# Fitting a nanobody to a Bacteroidota carrier domain

How can a binder cover a greasy surface without stranding the charges around it? That is the problem posed by this carrier domain-containing protein from a Bacteroidota bacterium, whose helices mix leucine, valine and methionine with glutamate and lysine. Burying hydrocarbon is favorable, but a polar group stripped of water needs a new partner.

Target sequence: MKAVDPVEFINHIRELLELEDSVEINLDSKHSDIEEWDSLVVLSFMAMVKEEYGVEIGGEDVRKATTLRHFYELISHKPLVNIEKK

Starting nanobody (VHH): QVQLQESGGGLVQAGGSLRLSCAASGSLLRLYAFGWYRQAPGKEREFVAGINFLGSTLYADSVKGRFTISRDNDTVYLQMNSLKPEDTAVYYCAALLHEYPSSEKRFDYWGQGTQVTVSS

Computed backbone of the complex, before any changes:
């Protein structure tokens, strides 16, 4: 299991979604409750995870996840992958 | 300003194939992700397939195994095989311009749409 900082993980998601400071999210938040969470954002999330944590997640992983904690745990247990330059 | 133009739509018999193209014009090396959406008459627009700048793909369950998205620089393709009448819709190309992480607001761009009609 890799050490992933949960505060850093949530901050990356806040940046991805461009959330206002007053909007609260945490590991127990359901992605279905996040209005900005659409398929293009999911593609961006997959890229962020690969660049920041070296982990590749796919559509099946996204489909199975209910909360941000599920993604956090997935990232913590998946093997590292190389990031392609192109 | 980025403009997206779809092409490749048309009429095809069930079981047939079509290849859609989405050409992006403008400053395109910064496009973060591309997606295809579709909308049938009287229905809500739905996601079909997408690809990000790292090559990762995402597909709707209804098209998995039949559709393949790919990207060649500033052109995105959707290969549609084993077409069914329920695939009949206007297909839209969409793009997310904004790179992660960013302090700038995200921009979404949409094409005008191309009609795909699958006859039984």
């Amino acid at each position: 299991m890799k050490a992933v900082d949960p505060v850093e993980f949530i901050n990356h998601i806040r940046e991805l979604l461009e959330l206002e400071d007053s909007v609260e999210i945490n590991l127990d938040s359901k992605h279905s409750d996040i209005e900005e969470w659409d398929s293009l954002v999911v593609l961006s999330f997959m890229a962020m995870v690969k660049e920041e944590y070296g982990v590749e997640i796919g559509g099946e992983d996204v489909r199975k996840a209910t909360t941000l904690r599920h993604f956090y745990e997935l990232i913590s247990h998946k093997p590292l992958v190389n990031i392609e330059k192109k | 300003q980025v403009q997206l133009q779809e092409s490749g739509g048309g009429l095809v018999q069930a079981g047939g194939s079509l290849r859609l193209s989405c050409a992006a014009s403008g400053s395109l090396l910064r496009l973060y992700a591309f997606g295809w959406y579709r909308q049938a008459p009287g229905k809500e627009r739905e996601f079909v397939a997408g690809i990000n700048f790292l090559g990762s793909t995402l597909y709707a369950d209804s098209v998995k195994g039949r559709f393949t998205i790919s990207r060649d620089n500033d052109t995105v393709y959707l290969q549609m095989n084993s077409l069914k009448p329920e695939d009949t819709a206007v297909y839209y190309c969409a793009a997310l311009l904004h790179e992660y992480p960013s302090s700038e607001k995200r921009f979404d761009y949409w094409g005008q749409g191309t009609q795909v009609t699958v006859s039984s």

All structures and binding outcomes here are computed, not measured. Residues are numbered sequentially along each chain, not by an antibody scheme. Each round mutates the nanobody's parent sequence, the best design so far, and is compared with it.

## Round 1: L31Y and L54Y

Binder Leu31, in CDR1, has no stable contact, while Leu54, in CDR2, rests against target Ala47, Lys50 and Glu51. What do two tyrosines do here?

Result: The design ranks better and becomes the parent sequence. Tyr31 meets target Met48 and Glu51 and hydrogen-bonds to Glu52 and, through its backbone, Ser44. Tyr54 keeps the leucine's contacts, reaches target Ile83, Glu84 and Lys85, and hydrogen-bonds to Glu51. Hydroxyl-tipped rings plausibly suit this mixed surface, though neither mutation can be credited alone.

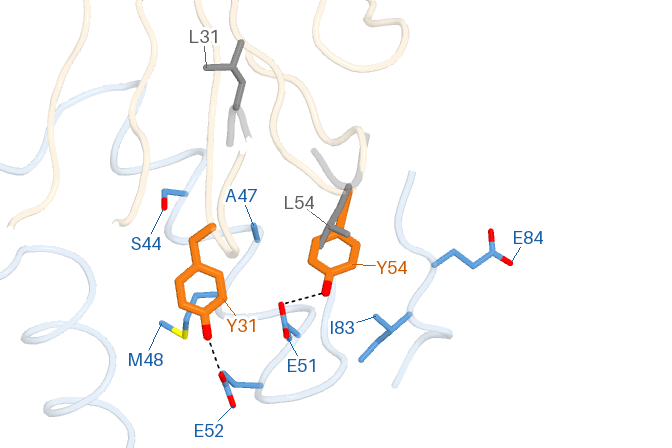
L31Y and L54Y near target Ser44, Ala47, Met48, Glu51 and Glu52, with old side chains gray, new ones orange and target residues blue. Only one of the repeated predictions is pictured each time, with dashes for its possible hydrogen bonds; some don't hold up in repeat predictions, and the text doesn't count them.

## Round 2: L28T and Y31N

Binder Leu28 has no lasting contact, whereas Tyr31 touches target Ser44, Met48, Glu51 and Glu52. How do smaller polar residues fare?

Result: The ranking is about the same, so the parent sequence stays. Thr28 finds no partner, and Asn31 hydrogen-bonds to target Lys85. Binder Phe53 gains a backbone bond to target Lys86. The new contacts may offset those lost.

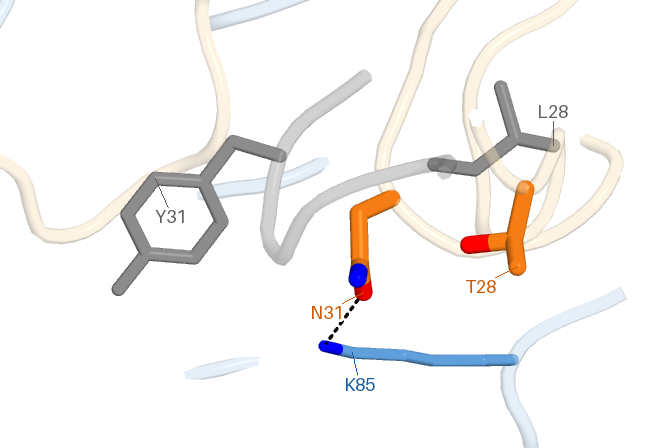
L28T and Y31N with target Lys85, the old binder overlaid on the new pose.

## Round 3: G50N

Binder Gly50, in CDR2, only grazes target Leu43. What happens when it acquires a polar side chain?

Result: The variant is far less likely to bind, by the model, and is dropped. It cannot be placed reliably on the target. Glycine may leave room that target Leu43 needs, or permit a backbone shape the loop depends on.

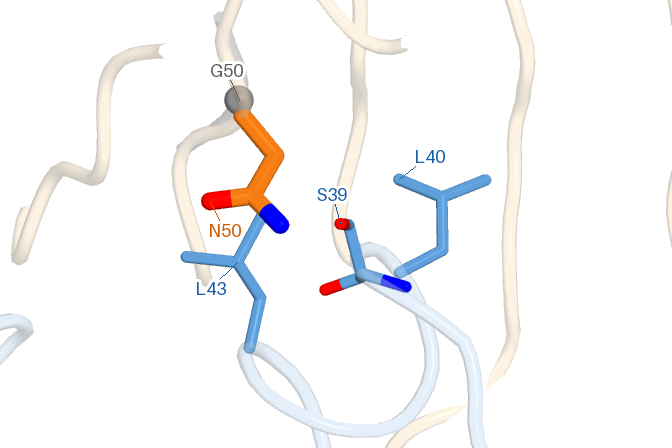
G50N overlaid on the parent's pose, near target Ser39, Leu40 and Leu43.

## Round 4: H98P

Binder His98, in CDR3, lies against target Leu16 and hydrogen-bonds to Ser44. How does proline compare?

Result: It ranks worse, and histidine stays. Pro98 merely brushes target Leu16, Glu18 and Ser44. Its side chain cannot hydrogen-bond and it restricts the backbone, either of which could explain the loss.

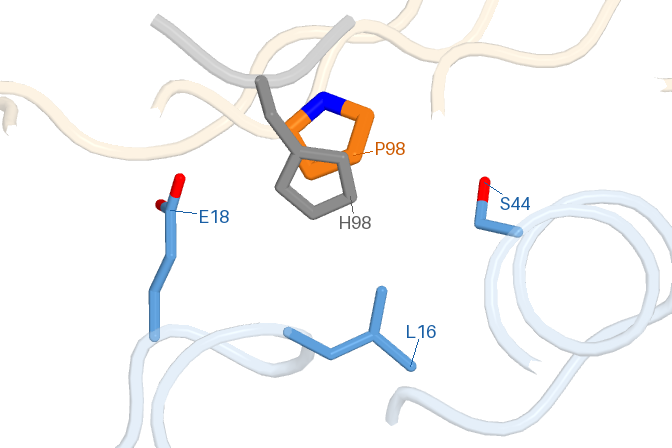
H98P beside target Leu16, Glu18 and Ser44.

## Round 5: G50V, Y54F and S56R

Binder Gly50 skims target Leu43, and Ser56 skims Leu43, Met46 and Glu56. Binder Tyr54 spans target Ala47, Lys50, Glu51 and Ile83 through Lys85. What follows from enlarging the small residues and removing the tyrosine's hydroxyl?

Result: This combination ranks far worse and is discarded, with no trustworthy bound structure. Blame cannot be assigned, but the echo of round 3 makes crowding at position 50 a suspect.

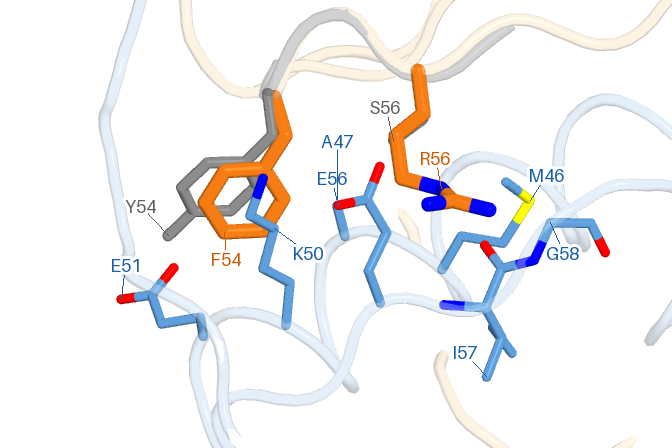
Y54F and S56R overlaid on the parent's pose, near target Met46, Ala47, Lys50, Glu51 and Glu56.

## Round 6: A33V

Binder Ala33, in CDR1, touches target Leu43. What do two more methyl groups change?

Result: By the model, binding becomes more likely, and A33V is carried forward. Val33 contacts target Leu40 and Ser44 as well as Leu43, probably filling a hydrophobic gap. Elsewhere, binder Arg106 gains a salt bridge to target Asp38.

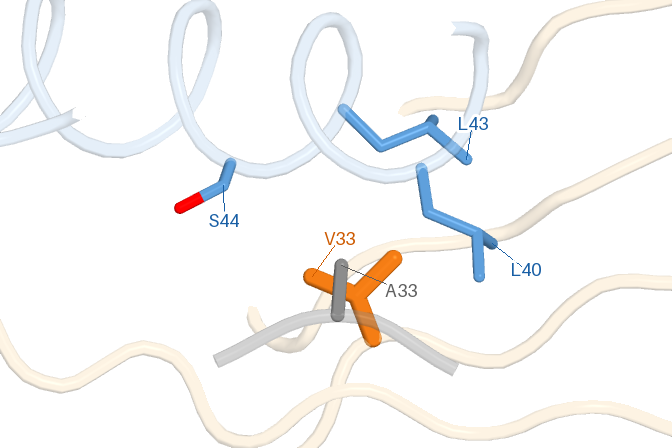
A33V with target Leu40, Leu43 and Ser44.

## Round 7: K105R

Binder Lys105, in CDR3, makes glancing contact with target Glu18. Does the kind of positive group matter?

Result: The ranking is essentially unchanged, and lysine stays. Arg105 engages target Glu18 just as faintly, suggesting a peripheral position. Binder His98 loses its bond to target Ser44 without evident cost.

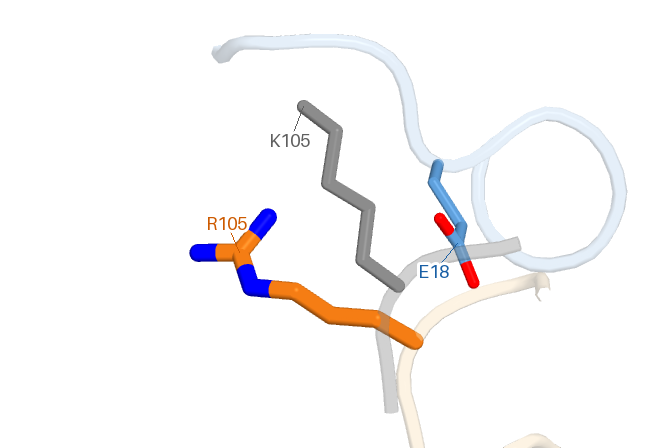
K105R near target Glu18.

## Round 8: L96M

Binder Leu96, in CDR3, sits against target Leu40 and Val41. How does an unbranched hydrophobic chain fare?

Result: Methionine ranks better and joins the parent sequence. Met96 keeps target Leu40 but loses Val41, so the contacts do not explain the gain. Its flexibility may allow a more comfortable fit.

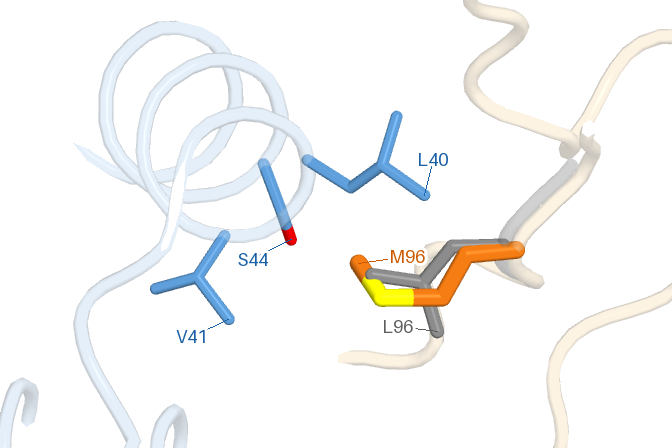
L96M beside target Leu40, Val41 and Ser44.

## Round 9: Y31L, V33A and M96G

Binder Tyr31 now has no stable contact. Val33 touches target Leu40, Leu43 and Ser44, and Met96 shares Leu40. What if all three shrink?

Result: The model finds binding far less likely, and the parent sequence stands. Leu31 remains unengaged, Ala33 and Gly96 hardly reach the target leucines, and binder Tyr37 loses target Leu40. New hydrogen bonds elsewhere apparently cannot replace this packing, although the mutations' separate effects are unknown.

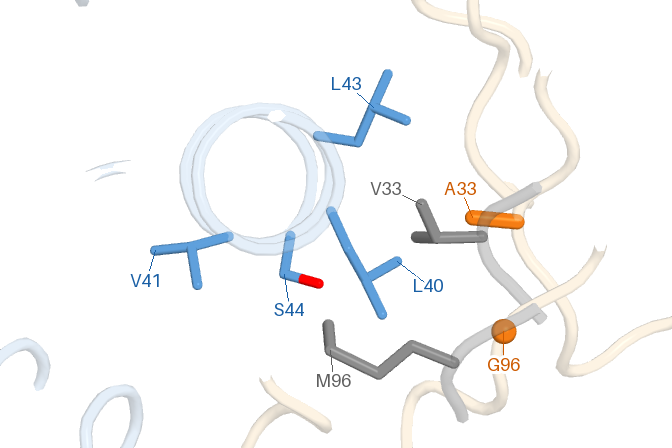
V33A and M96G with target Leu40, Val41, Leu43 and Ser44.

## Round 10: R30S, E99P and K105R

Binder Arg30 grazes target Lys86, binder Lys105 grazes target Glu18, and binder Glu99 has no steady partner. How does changing these charged residues play out?

Result: The variant ranks better, and all three mutations are kept. Pro99 settles against target Leu16, while Ser30 and Arg105 only skim Lys85 and Glu18, respectively. Binder Tyr31 now meets target Lys85, and binder Phe53 bonds backbone to backbone with target Lys86. Since K105R alone was neutral, the gain probably involves the others: proline may steady CDR3, and serine removes a positive charge near target lysines.

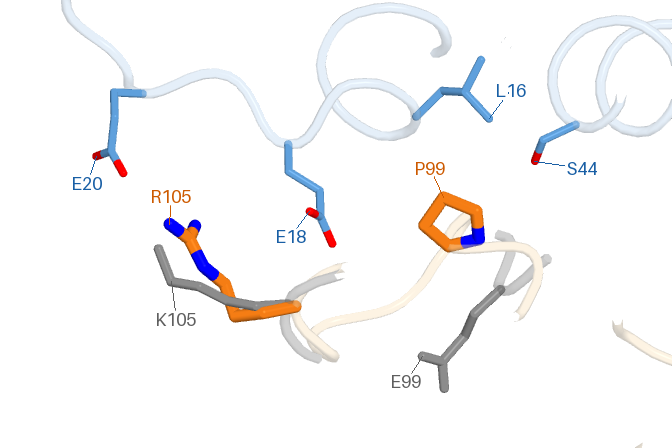
E99P and K105R near target Leu16, Glu18, Glu20 and Ser44.

## Round 11: V33P and Y54L

Binder Val33 contacts target Leu40, Leu43 and Ser44, while Tyr54 stretches from target Ala47 to Lys85. What do proline and leucine offer?

Result: The pair ranks worse and is set aside. Pro33 retains only target Leu43. Leu54 loses the Glu51 hydrogen bond and the target's tail, Ile83 through Lys85, and binder Tyr31 and Phe53 release the tail too. Reduced coverage at either position could be responsible.

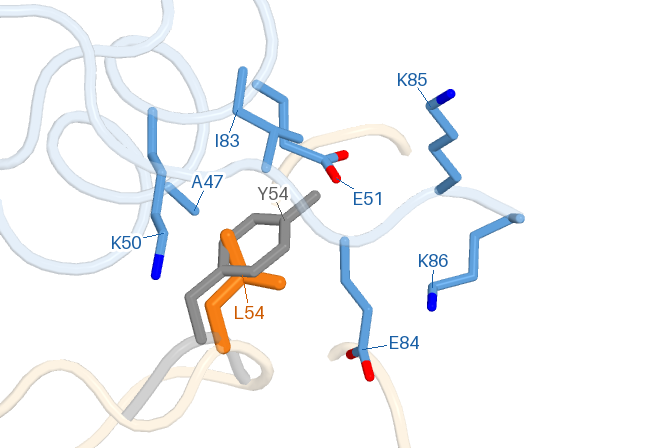
Y54L with target Ala47, Lys50, Glu51 and Ile83 through Lys86.

## Round 12: D108L

Binder Asp108, in CDR3, lightly touches target Leu40. What happens if it becomes hydrophobic?

Result: Binding is less likely, by the model, so aspartate stays. Leu108 engages target Leu40 no more closely, while binder Tyr100 loses target His12 and Glu15. Aspartate may help shape CDR3, an indirect role.

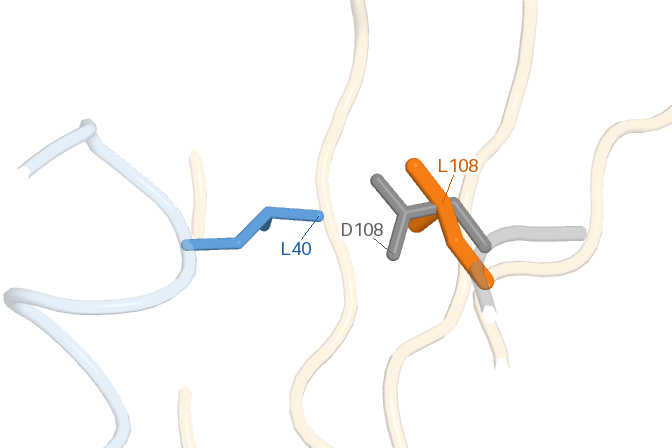
D108L near target Leu40.

## Round 13: Y31F

Binder Tyr31 leans on target Lys85. How much does its hydroxyl matter?

Result: Phenylalanine ranks far worse and is not kept. Phe31 has no stable contact. Binder Tyr32 moves onto the target, while binder Tyr37, Asn52 and Phe53 lose packing against target Leu40, Leu43 and Ala47, respectively. Asparagine's tolerance in round 2 hints that position 31 favors a polar group, but Tyr31 makes no hydrogen bond to the target in this parent, so the size of the drop is unexplained.

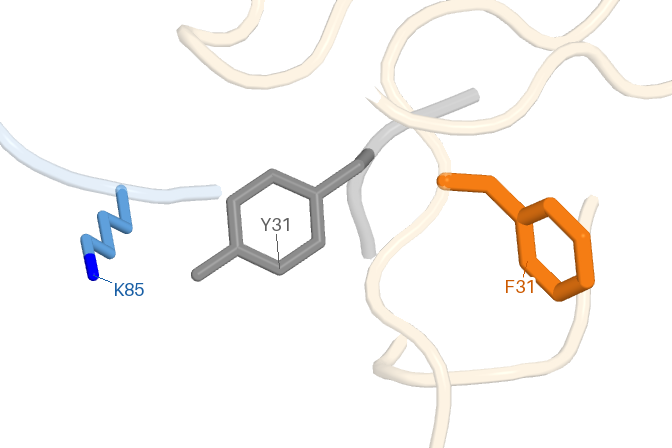
Y31F near target Lys85.

## Round 14: Y54T, P99T and R105H

Binder Tyr54 bridges the target's Glu51 helix and its tail, Pro99 rests on target Leu16, and Arg105 brushes target Glu18. How do two threonines and a histidine compare?

Result: They rank worse, leaving the parent sequence in place. Thr54 reaches only target Ala47 and Lys50. Thr99 hydrogen-bonds to the backbone of target Leu16, and His105 stays marginal. As in round 11, losing the tail is a plausible cause, though not an isolated one.

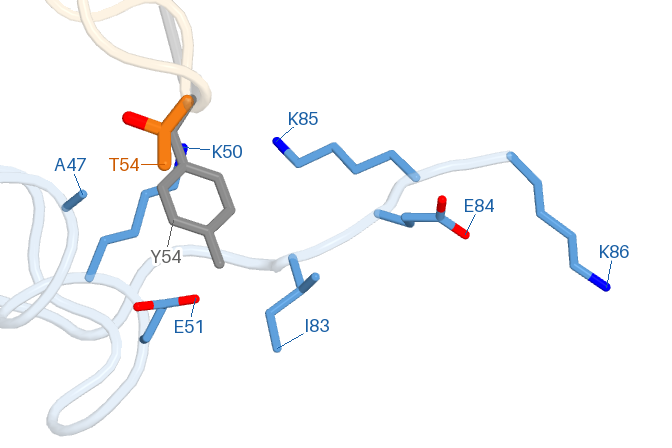
Y54T with target Ala47, Lys50, Glu51 and Ile83 through Lys86.

## Round 15: M96S

Binder Met96 lies against target Leu40. What does a small polar residue do there?

Result: This mutation is far less likely to bind, by the model, and is rejected. Ser96 makes no lasting contact, binder Tyr37 loses target Leu40, and binder His98 loses its bonds to target Ser44 and Glu51. Binder Pro101 and Phe107 meet target Leu40 instead, apparently without compensating. With round 9, this suggests that position 96 needs hydrophobic bulk.

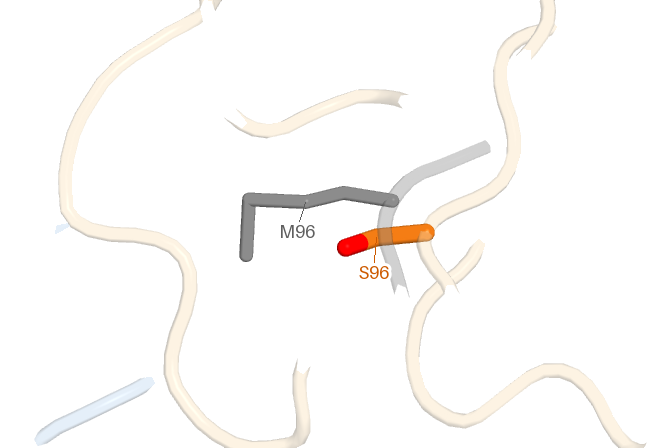
M96S with the old binder overlaid on the new pose and no target residue close enough to draw.

## Round 16: F53K and Y54H

Binder Phe53 touches target Ala47 and Lys85 and bonds to the Lys86 backbone. Tyr54 covers target Ala47, Lys50, Glu51 and the tail. How do lysine and histidine fare?

Result: The design ranks far worse and is not adopted. The binder shifts on the target, and Lys53 only grazes target Glu51 and Lys86. His54 keeps the helix contacts and the Glu51 bond but misses the tail. Lost aromatic surface and repulsion from target lysines may both contribute.

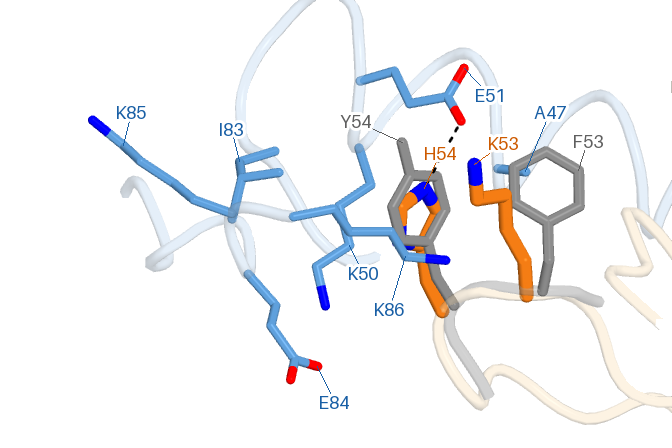
F53K and Y54H near target Ala47, Lys50, Glu51 and Ile83 through Lys86.

## The best design

The round 10 design is best overall. It carries R30S, L31Y, A33V, L54Y, L96M, E99P and K105R, ranks far better than the start, and has a confidently predicted interface.

Final nanobody: QVQLQESGGGLVQAGGSLRLSCAASGSLLSYYVFGWYRQAPGKEREFVAGINFYGSTLYADSVKGRFTISRDNDTVYLQMNSLKPEDTAVYYCAAMLHPYPSSERRFDYWGQGTQVTVSS

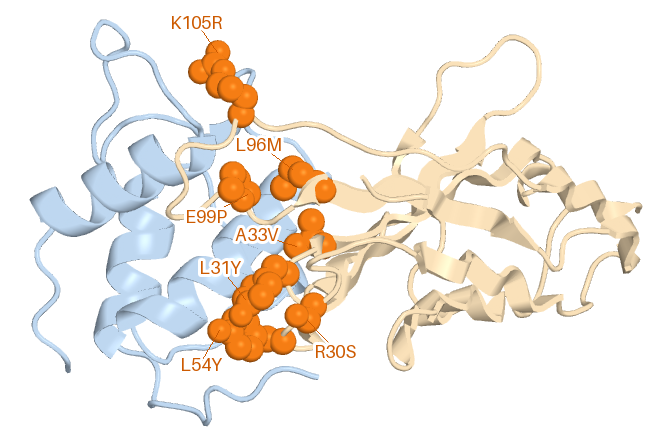
The final complex, with the target pale blue, the binder pale orange and side chains that differ from the start as orange spheres.

## What this target wants

The predictions favor hydrophobic cover for target Leu40 and Leu43. Binder Val33 and Met96 have the clearest support from single mutations, and Tyr37, Asn52 and Leu58 complete the patch.

Around it, they favor rings and polar groups. Binder Phe53 and Tyr54 link the target's helix to its tail, though neither was tested alone, and Tyr31 meets target Lys85. In CDR3, His98 hydrogen-bonds to target Ser44 and Glu51, Pro99 covers target Leu16, and Tyr100 bonds to target His12 and Glu52. Binder Lys64 and Arg106, both untested, form salt bridges to target Glu60 and Asp38.

The predictions argue against replacing binder Gly50 with asparagine or probably anything bulky, and against a small residue at 96, proline at 98, phenylalanine at 31 or leucine at 108. Even a residue that scarcely touches the target may matter to the modelled fit.